# Nanobody recognition of a YcfA-like protein

The target, a YcfA-like protein: MNMLNARHLKTLSLIFSVPTPSALEWRKIEVLFIALGAKVSEGKGSRVRFEINNVVASFHRPHPDKEAKIYQVRDAKTFLETIGVKP

The starting nanobody (VHH): EVQLVESGGGVVQPGGSLRLSCAASGFTSDTAVMYWYRQAAGIERELIASIVGDRITQYVKSVKGRFTISRDNSENTMYLQMNSLRAEDTGLYYCAKLDPDNDDDDDNDNNGVDYWGQGTLVTVSS

Modelled complex:
Amino acid sequence: MNMLNARHLKTLSLIFSVPTPSALEWRKIEVLFIALGAKVSEGKGSRVRFEINNVVASFHRPHPDKEAKIYQVRDAKTFLETIGVKP
Amino acid sequence: EVQLVESGGGVVQPGGSLRLSCAASGFTSDTAVMYWYRQAAGIERELIASIVGDRITQYVKSVKGRFTISRDNSENTMYLQMNSLRAEDTGLYYCAKLDPDNDDDDDNDNNGVDYWGQGTLVTVSS
């Protein structure tokens, strides 16, 4: 795993925080997944797929808002837990 | 108000060990990001270790395998176990914490660190 920078670590901290944040920007989650080594596949429309170690997570990028929906943050948390990234 | 207080510094021979502590007050998050930095004379502070929560740890190459960062959330205390110390490890050691209320801050120059301790001196000498 490549070393994560402070922005990556802050995003990771926020994904796992209680209560689940409502203002976390989707792009920061996407950047974190890429920094963790995710392969990114674009689908139709807003669909995007991330794969790490044969574990796959699929999302719809929020539009027009920049903030991830709370359920998307929870899905990101689950994906990270599944790949063994758990603070 | 967040306050960070380091302790455990001292004088030690090469190959020796020290354990530094960072007591935090006013701080409540179990998933917070905390760091150890060090500063040798005439050099800027360098990040040496980071921890998110009590499990996700990272180290720079110069300390990896010799230093261990850990955190006890029940005591609001972060630790740095330093083994196999070398002369180049001499310096002032700081604990640091990210500002939890500034999640969209674009200030990357200080890695988002908003709280610093006063430092604890480690001297590794023959």

The site on the target centres on a helical stretch carrying Ala6, Arg7, Leu9, Lys10, Leu12, Ser13, Leu14 and Phe16. Loop residues Met3, Leu4, Asn5, Ser17, Val85, Lys86 and Pro87 complete a surface that mixes hydrophobic and basic side chains.

All structures and binding effects here are computed predictions, not experimental measurements. Numbering runs sequentially along each chain and follows no antibody scheme. Every replacement is made in the binder, and each design is compared with the best so far, called the working design.

## 1. Asp103Trp

Think of Asp103Trp as a predicted downgrade to binding. Asp103, in CDR3, only grazes the target's Lys10 and Lys28, and with tryptophan the binder cannot be placed reliably. A bulky indole may suit this basic neighbourhood less well than a small acid. Asp103 stays.

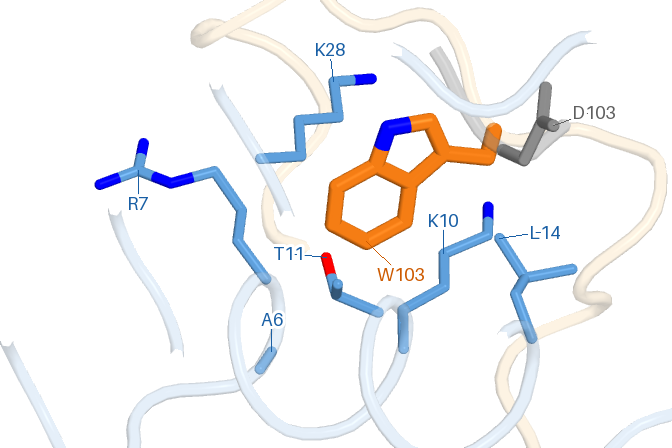
Asp103Trp overlaid on the earlier pose near target Lys10 and Lys28, with the old side chain gray, the new one orange and target residues blue. These views use one predicted model apiece and draw its polar contacts as dashes; the text follows the consensus of the predictions, so the two can differ.

## 2. Leu98Tyr

It seems that Leu98Tyr, placed in the working design, is highly unfavorable to predicted binding. Leu98 of CDR3 rests against target Lys10, whose long aliphatic stem offers a nonpolar surface. The tyrosine design has no dependable bound arrangement, perhaps because the ring needs more room, and leucine is retained.

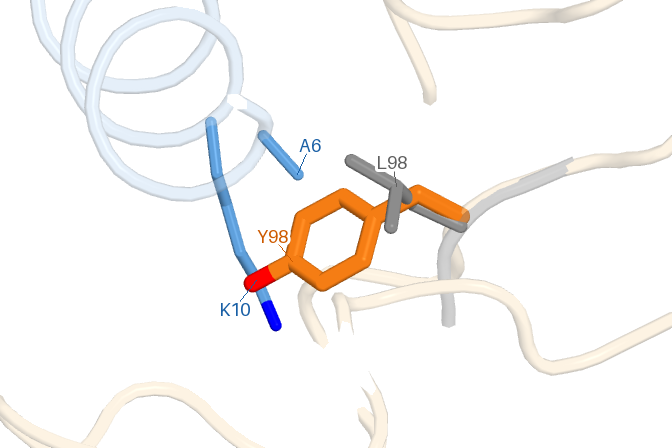
Leu98Tyr overlaid on the earlier pose, beside target Ala6 and Lys10.

## 3. Arg55Asn

With Arg55Asn, predicted affinity for the target worsens greatly. Arg55 of CDR2 lies against target Pro87 but also near the like charge of Lys86. Asparagine removes that charge, yet no credible complex emerges. The reach of arginine may be worth more than any repulsion costs, and it is kept.

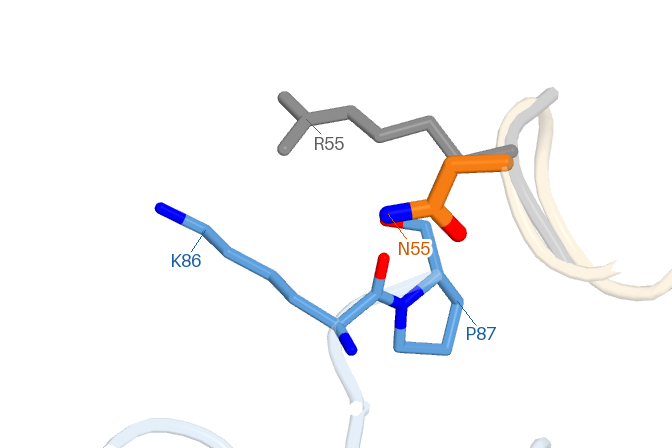
Arg55Asn overlaid on the earlier pose, beside target Lys86 and Pro87.

## 4. Asp104Leu

Asp104Leu is estimated to boost binding. Asp104 of CDR3 has no lasting contact with the target, whereas leucine settles against its Lys10 and Leu14. Covering this nonpolar surface plausibly supplies the gain. This becomes the working design.

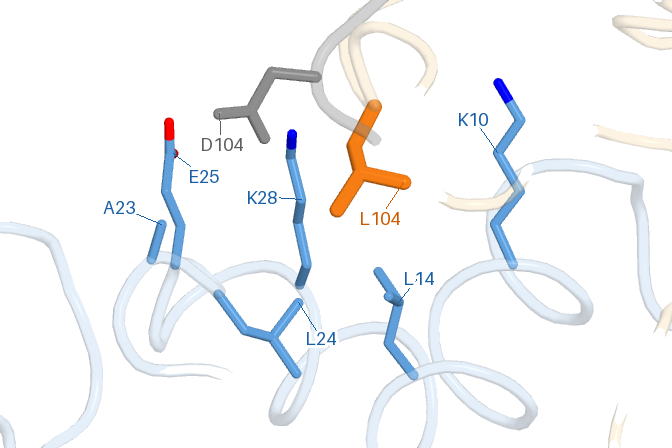
Asp104Leu, with target residues including Lys10, Leu14 and Lys28.

## 5. Val52Leu + Thr57Lys

Introduced into this binder, Val52Leu + Thr57Lys is a roughly neutral change for predicted binding. In CDR2, Val52 touches target Leu9, Ser13 and Pro87, and leucine adds Leu12. Position 57 makes no steady contact with either side chain.

Elsewhere, binder Arg55 gains packing against target Lys86, while binder Thr31 loses a hydrogen bond to the backbone of target Ser13. Gains and losses may cancel, and the pair is not adopted.

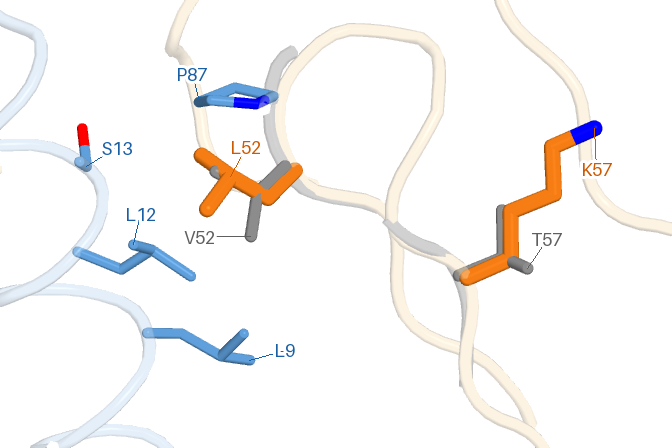
Val52Leu + Thr57Lys, with target Leu9, Leu12, Ser13 and Pro87.

## 6. Ile56Asn

Think of Ile56Asn as a severe downgrade to modelled binding. Ile56 of CDR2 nestles among target Leu12, Val85, Lys86 and Pro87, while the asparagine design cannot be positioned with confidence. An amide of similar size probably gives up water here without finding hydrogen-bond partners in return. Isoleucine stays.

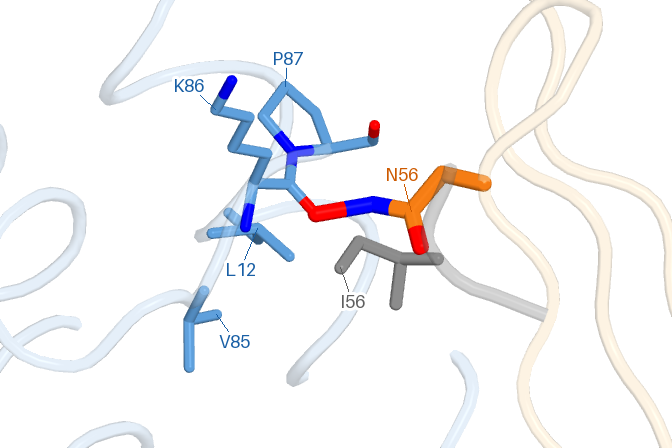
Ile56Asn, with target Leu12, Val85, Lys86 and Pro87.

## 7. Val113Ala

Val113Ala appears largely inconsequential for predicted binding. Neither side chain at this CDR3 position holds a contact with the target, which fits the indifference to trimming it. The working design is unchanged.

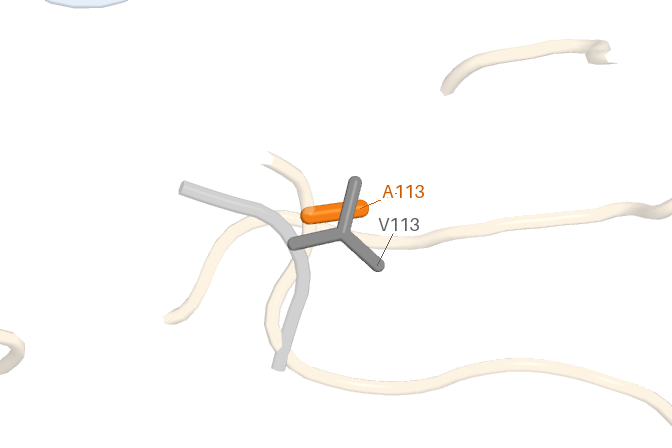
Val113Ala, with no target residue near enough to be drawn.

## 8. Val33Ile + Asp109Pro

With Val33Ile + Asp109Pro, computed affinity improves. Val33 of CDR1 reaches only target Leu9, but isoleucine extends to Lys10 and Ser13. Position 109 in CDR3 engages the target neither before nor after.

The binder also adjusts nearby. Leu98 picks up target Ala6, Pro100 meets target Ser13, and Thr31 trades a hydrogen bond to that serine's backbone for one to its side chain. Val52 and Arg55 let go of target Ser13 and Pro87, respectively. Fuller packing by Ile33 is a plausible cause, but proline could contribute by stiffening its loop. Both replacements are carried forward.

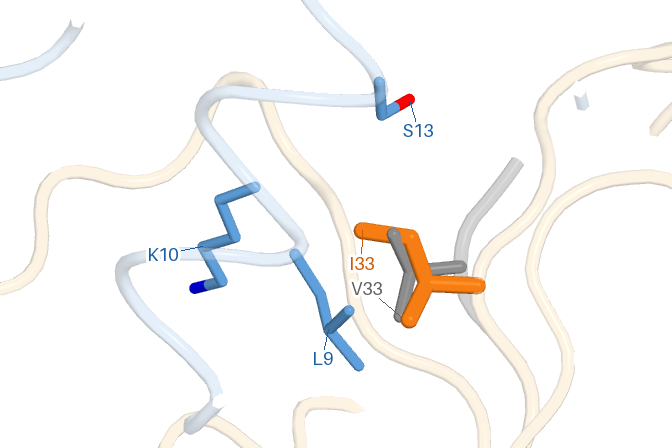
Val33Ile, with target Leu9, Lys10 and Ser13.

## 9. Val52Leu

Val52Leu, now on its own, is estimated to diminish binding. Leucine adds target Leu12 and Ser13 to valine's contacts with Leu9 and Pro87. However, binder Thr31, Ile33 and Tyr35 lose their packing against target Phe16, Ser13 and Leu9, respectively. As in design 5, the longer side chain seems to gain contacts at the expense of CDR1. Valine remains.

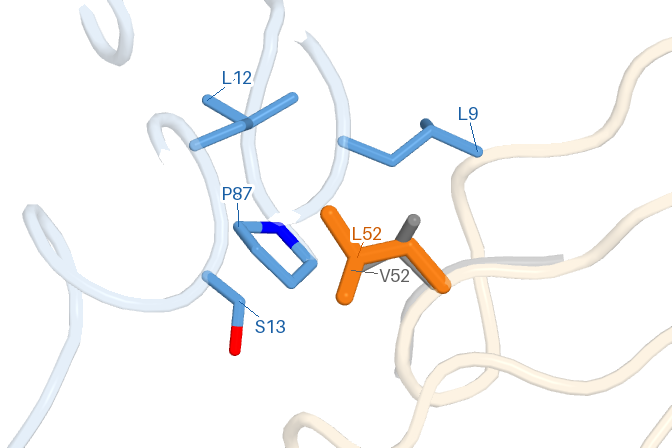
Val52Leu, with target Leu9, Leu12, Ser13 and Pro87.

## 10. Thr31Leu + Leu104Asp

Introduced together, Thr31Leu + Leu104Asp is a major setback for predicted binding. Thr31 of CDR1 hydrogen-bonds to target Ser13 through both backbone and side chain, and touches target Phe16. Leu104 by now lies against target Ala6, Arg7 and Lys10.

The new design yields no trustworthy complex. It removes a hydroxyl and a hydrophobic contact at once, so the loss cannot be assigned to either. Neither replacement is kept.

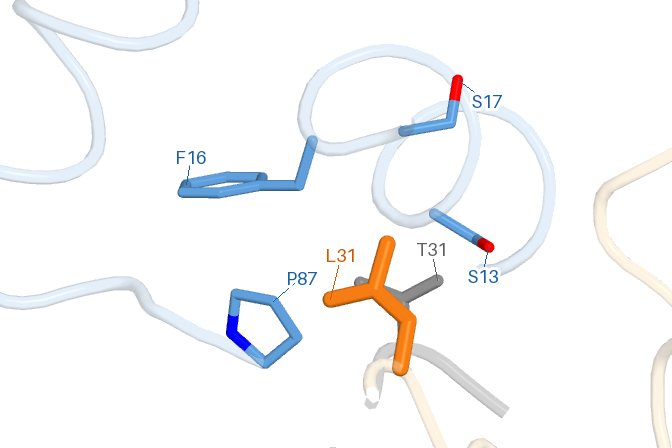
Thr31Leu, with target Ser13, Phe16, Ser17 and Pro87.

## 11. Leu104Asn

Think of Leu104Asn as a large downgrade to this design's predicted binding. Leucine covers target Ala6, Arg7 and Lys10, and with asparagine the binder's placement becomes uncertain. The loop, as it sits here, apparently depends on that packing. The working design keeps Leu104.

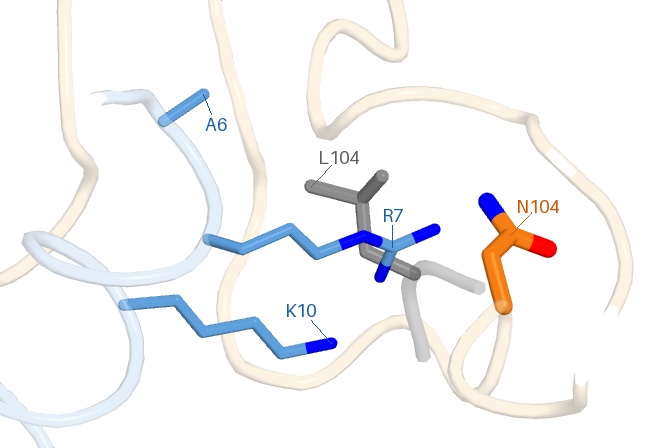
Leu104Asn, with target Ala6, Arg7 and Lys10.

## 12. Leu98Ile

It seems that Leu98Ile is strongly unfavorable to modelled binding. Leu98 fits against target Ala6 and Lys10, but its isomer gives no reliable docking. Isoleucine is similarly hydrophobic and branches closer to the backbone. Together with the tyrosine result, this suggests that the position selects for shape. Leucine stays.

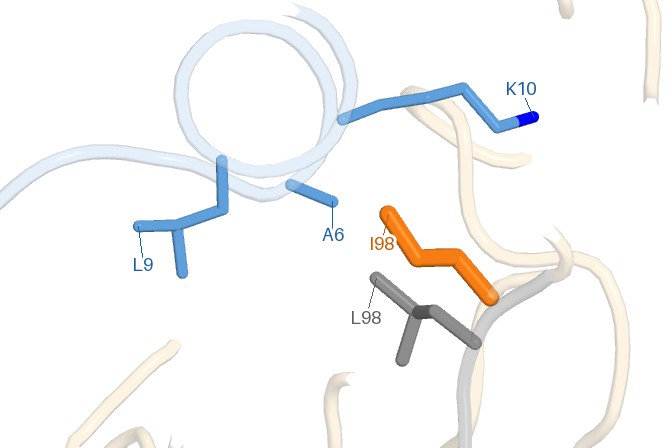
Leu98Ile, with target Ala6, Leu9 and Lys10.

## 13. Tyr35Val

With Tyr35Val, expected affinity falls sharply. Tyr35 of CDR1 leans on target Leu9, and the valine design has no well-defined bound position. Valine may be too short to reach the helix or to support neighbouring binder side chains. Tyrosine is retained.

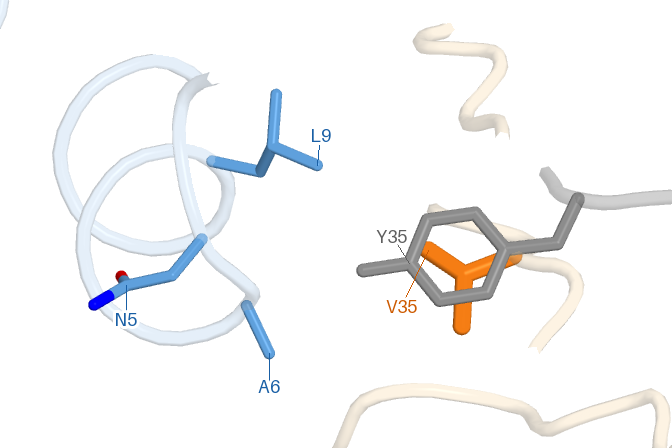
Tyr35Val, with target Asn5, Ala6 and Leu9.

## 14. Ile33Phe

Ile33Phe is estimated to diminish binding greatly. Ile33 already meets target Leu9, Lys10 and Ser13, and no convincing complex is found with phenylalanine. A space that accepts valine or isoleucine is probably overfilled by a rigid ring. Ile33 stays.

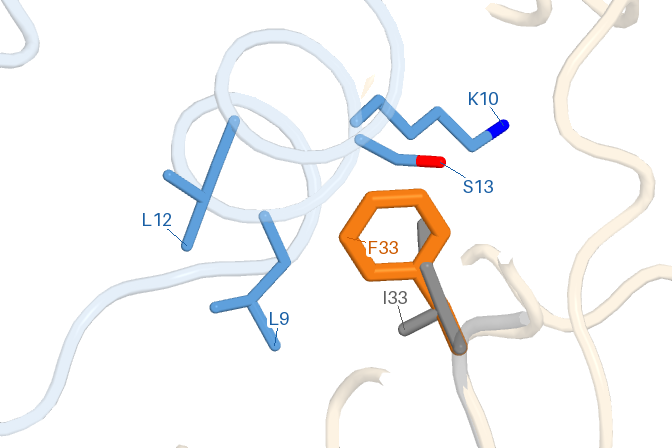
Ile33Phe overlaid on the earlier pose, with target Leu9, Lys10, Leu12 and Ser13.

## 15. Gly112Ala

Introduced into this binder, Gly112Ala is an improvement for predicted binding. Gly112 of CDR3 merely brushes target Ala6 and Lys10, and alanine brushes only Ala6. The larger changes lie elsewhere: binder Asn102 and the backbone of Leu104 gain hydrogen bonds to target Lys10, while binder Tyr35 slips off target Leu9.

Alanine restricts backbone freedom, so it may favor a loop shape that presents these polar groups to the lysine. It joins the working design.

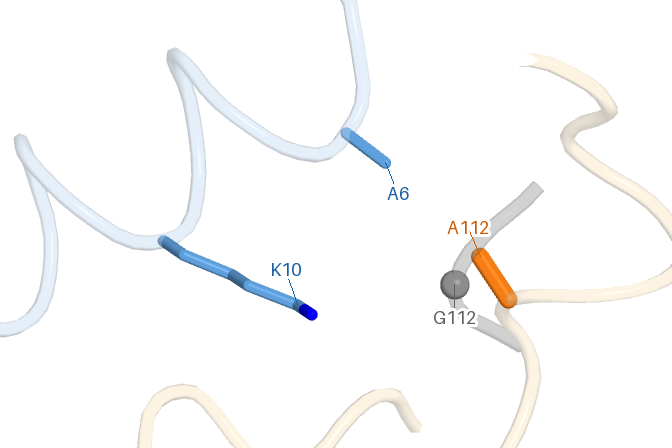
Gly112Ala, with target Ala6 and Lys10.

## 16. Leu104Asn

Think of Leu104Asn, in this new setting, as an upgrade to predicted binding. Leu104 now engages target Lys10 through a backbone hydrogen bond, which asparagine preserves, and binder Arg55 regains contact with target Pro87.

In design 11 the same replacement removes side-chain packing. With Ala112 present, there seems to be little such packing left to lose. That would explain why a polar residue is tolerated, though less clearly why it is preferred. Asn104 is carried forward.

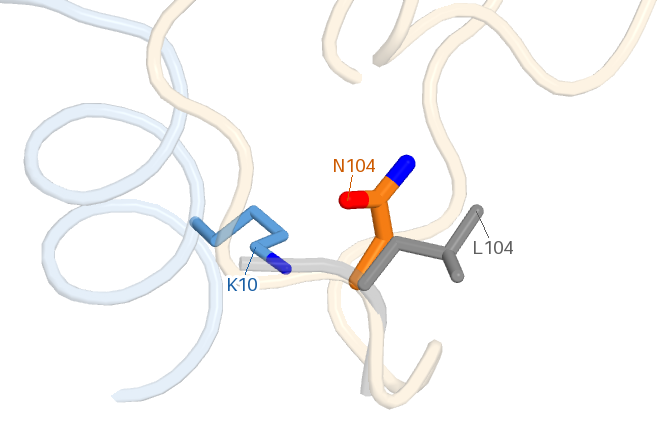
Leu104Asn, with target Lys10.

## 17. Asp54Thr + Thr57Lys + Val113Gly

It seems that Asp54Thr + Thr57Lys + Val113Gly, placed in the working design, is favorable to computed binding. Position 54 of CDR2 only skims target Pro87 before and after, and positions 57 and 113 form no persistent contacts. The contacts do not explain the gain, and no single replacement can be credited. All three are kept.

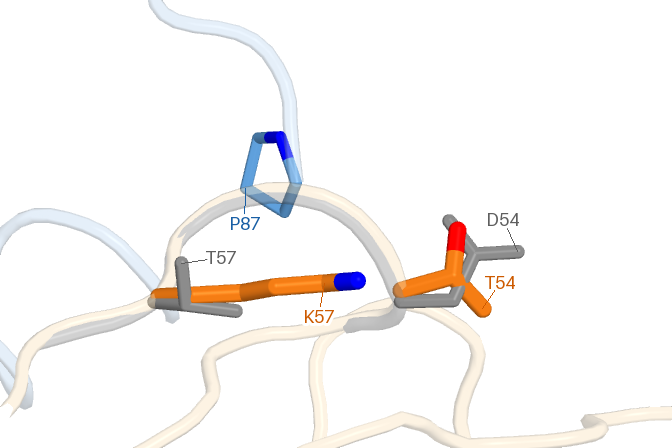
Asp54Thr + Thr57Lys, with target Pro87.

## 18. Ile33Val + Tyr59Val + Pro100Glu

With Ile33Val + Tyr59Val + Pro100Glu, predicted affinity worsens. Val33 keeps target Leu9 but gives up Lys10 and Ser13. Position 59 of CDR2 grazes target Met3 either way. In CDR3, Glu100 retains proline's contacts with target Ser13 and Leu14 and hydrogen-bonds to the serine, but loses Lys10.

Binder Thr31 and Asn102 gain backbone-mediated hydrogen bonds, and binder Val60 reaches target Met3. Against this, binder Thr31, Tyr35 and Leu98 lose packing with target Ser13, Leu9 and Ala6, respectively. The new bonds may not repay a looser fit along the helix, though the three effects cannot be separated. The set is not adopted.

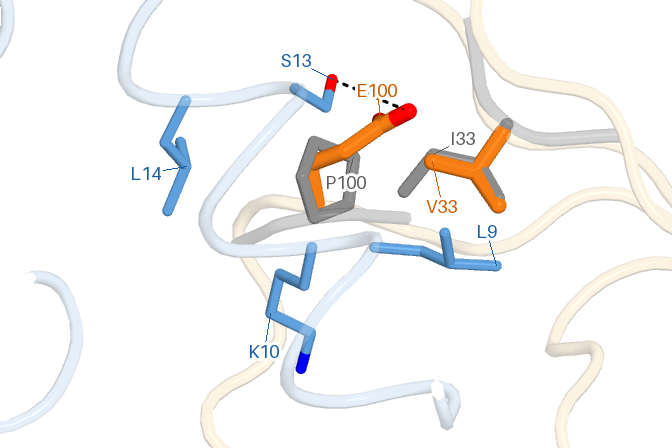
Ile33Val + Pro100Glu, with target Leu9, Lys10, Ser13 and Leu14.

## The final design and what the target asks of a binder

The best of the series is design 17: EVQLVESGGGVVQPGGSLRLSCAASGFTSDTAIMYWYRQAAGIERELIASIVGTRIKQYVKSVKGRFTISRDNSENTMYLQMNSLRAEDTGLYYCAKLDPDNDNDDDNPNNAGDYWGQGTLVTVSS

It differs from the start by Val33Ile + Asp54Thr + Thr57Lys + Asp104Asn + Asp109Pro + Gly112Ala + Val113Gly. Its predicted binding is far better, and its interface is modelled with confidence.

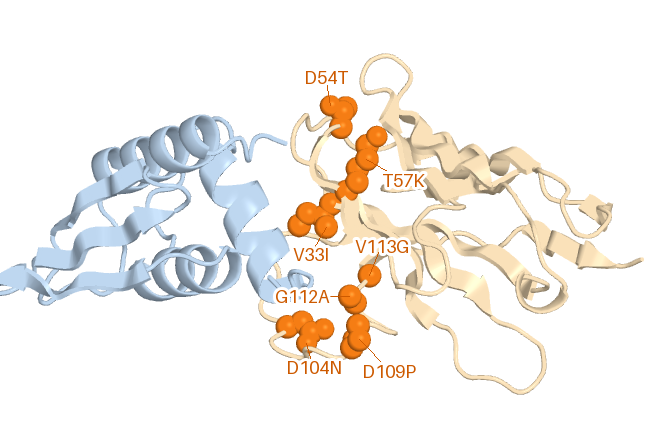
The whole final complex, with the target pale blue, the binder pale orange and side chains that differ from the start as orange spheres.

The predictions favor closely fitted hydrophobic side chains along the target helix. Binder Ile33, Tyr35 and Val52 gather around target Leu9, while binder Leu98 and Pro100 lie against target Lys10. At the target's Val85 to Pro87, the preference is for nonpolar Ile56 and long Arg55, which in the final complex hydrogen-bonds to the backbone of target Lys86 and Pro87.

Polar groups complete the interface. Binder Thr31 hydrogen-bonds to target Ser13, Gln58 to the backbone of target Leu4, and Asn102 and the Asn104 backbone to target Lys10. Target Arg7 receives a backbone hydrogen bond from binder Asp105 and a salt bridge from Asp107, although neither position is tested by replacement. Binder position 104 depends on its surroundings: leucine is favored with Gly112, and asparagine with Ala112.

The predictions argue against aromatic rings at binder positions 33, 98 and 103, isoleucine at 98, leucine at 52, shorter side chains at 35 and 55, and a polar residue at 56. Across this site, they favor matching the shape of the helix over adding bulk.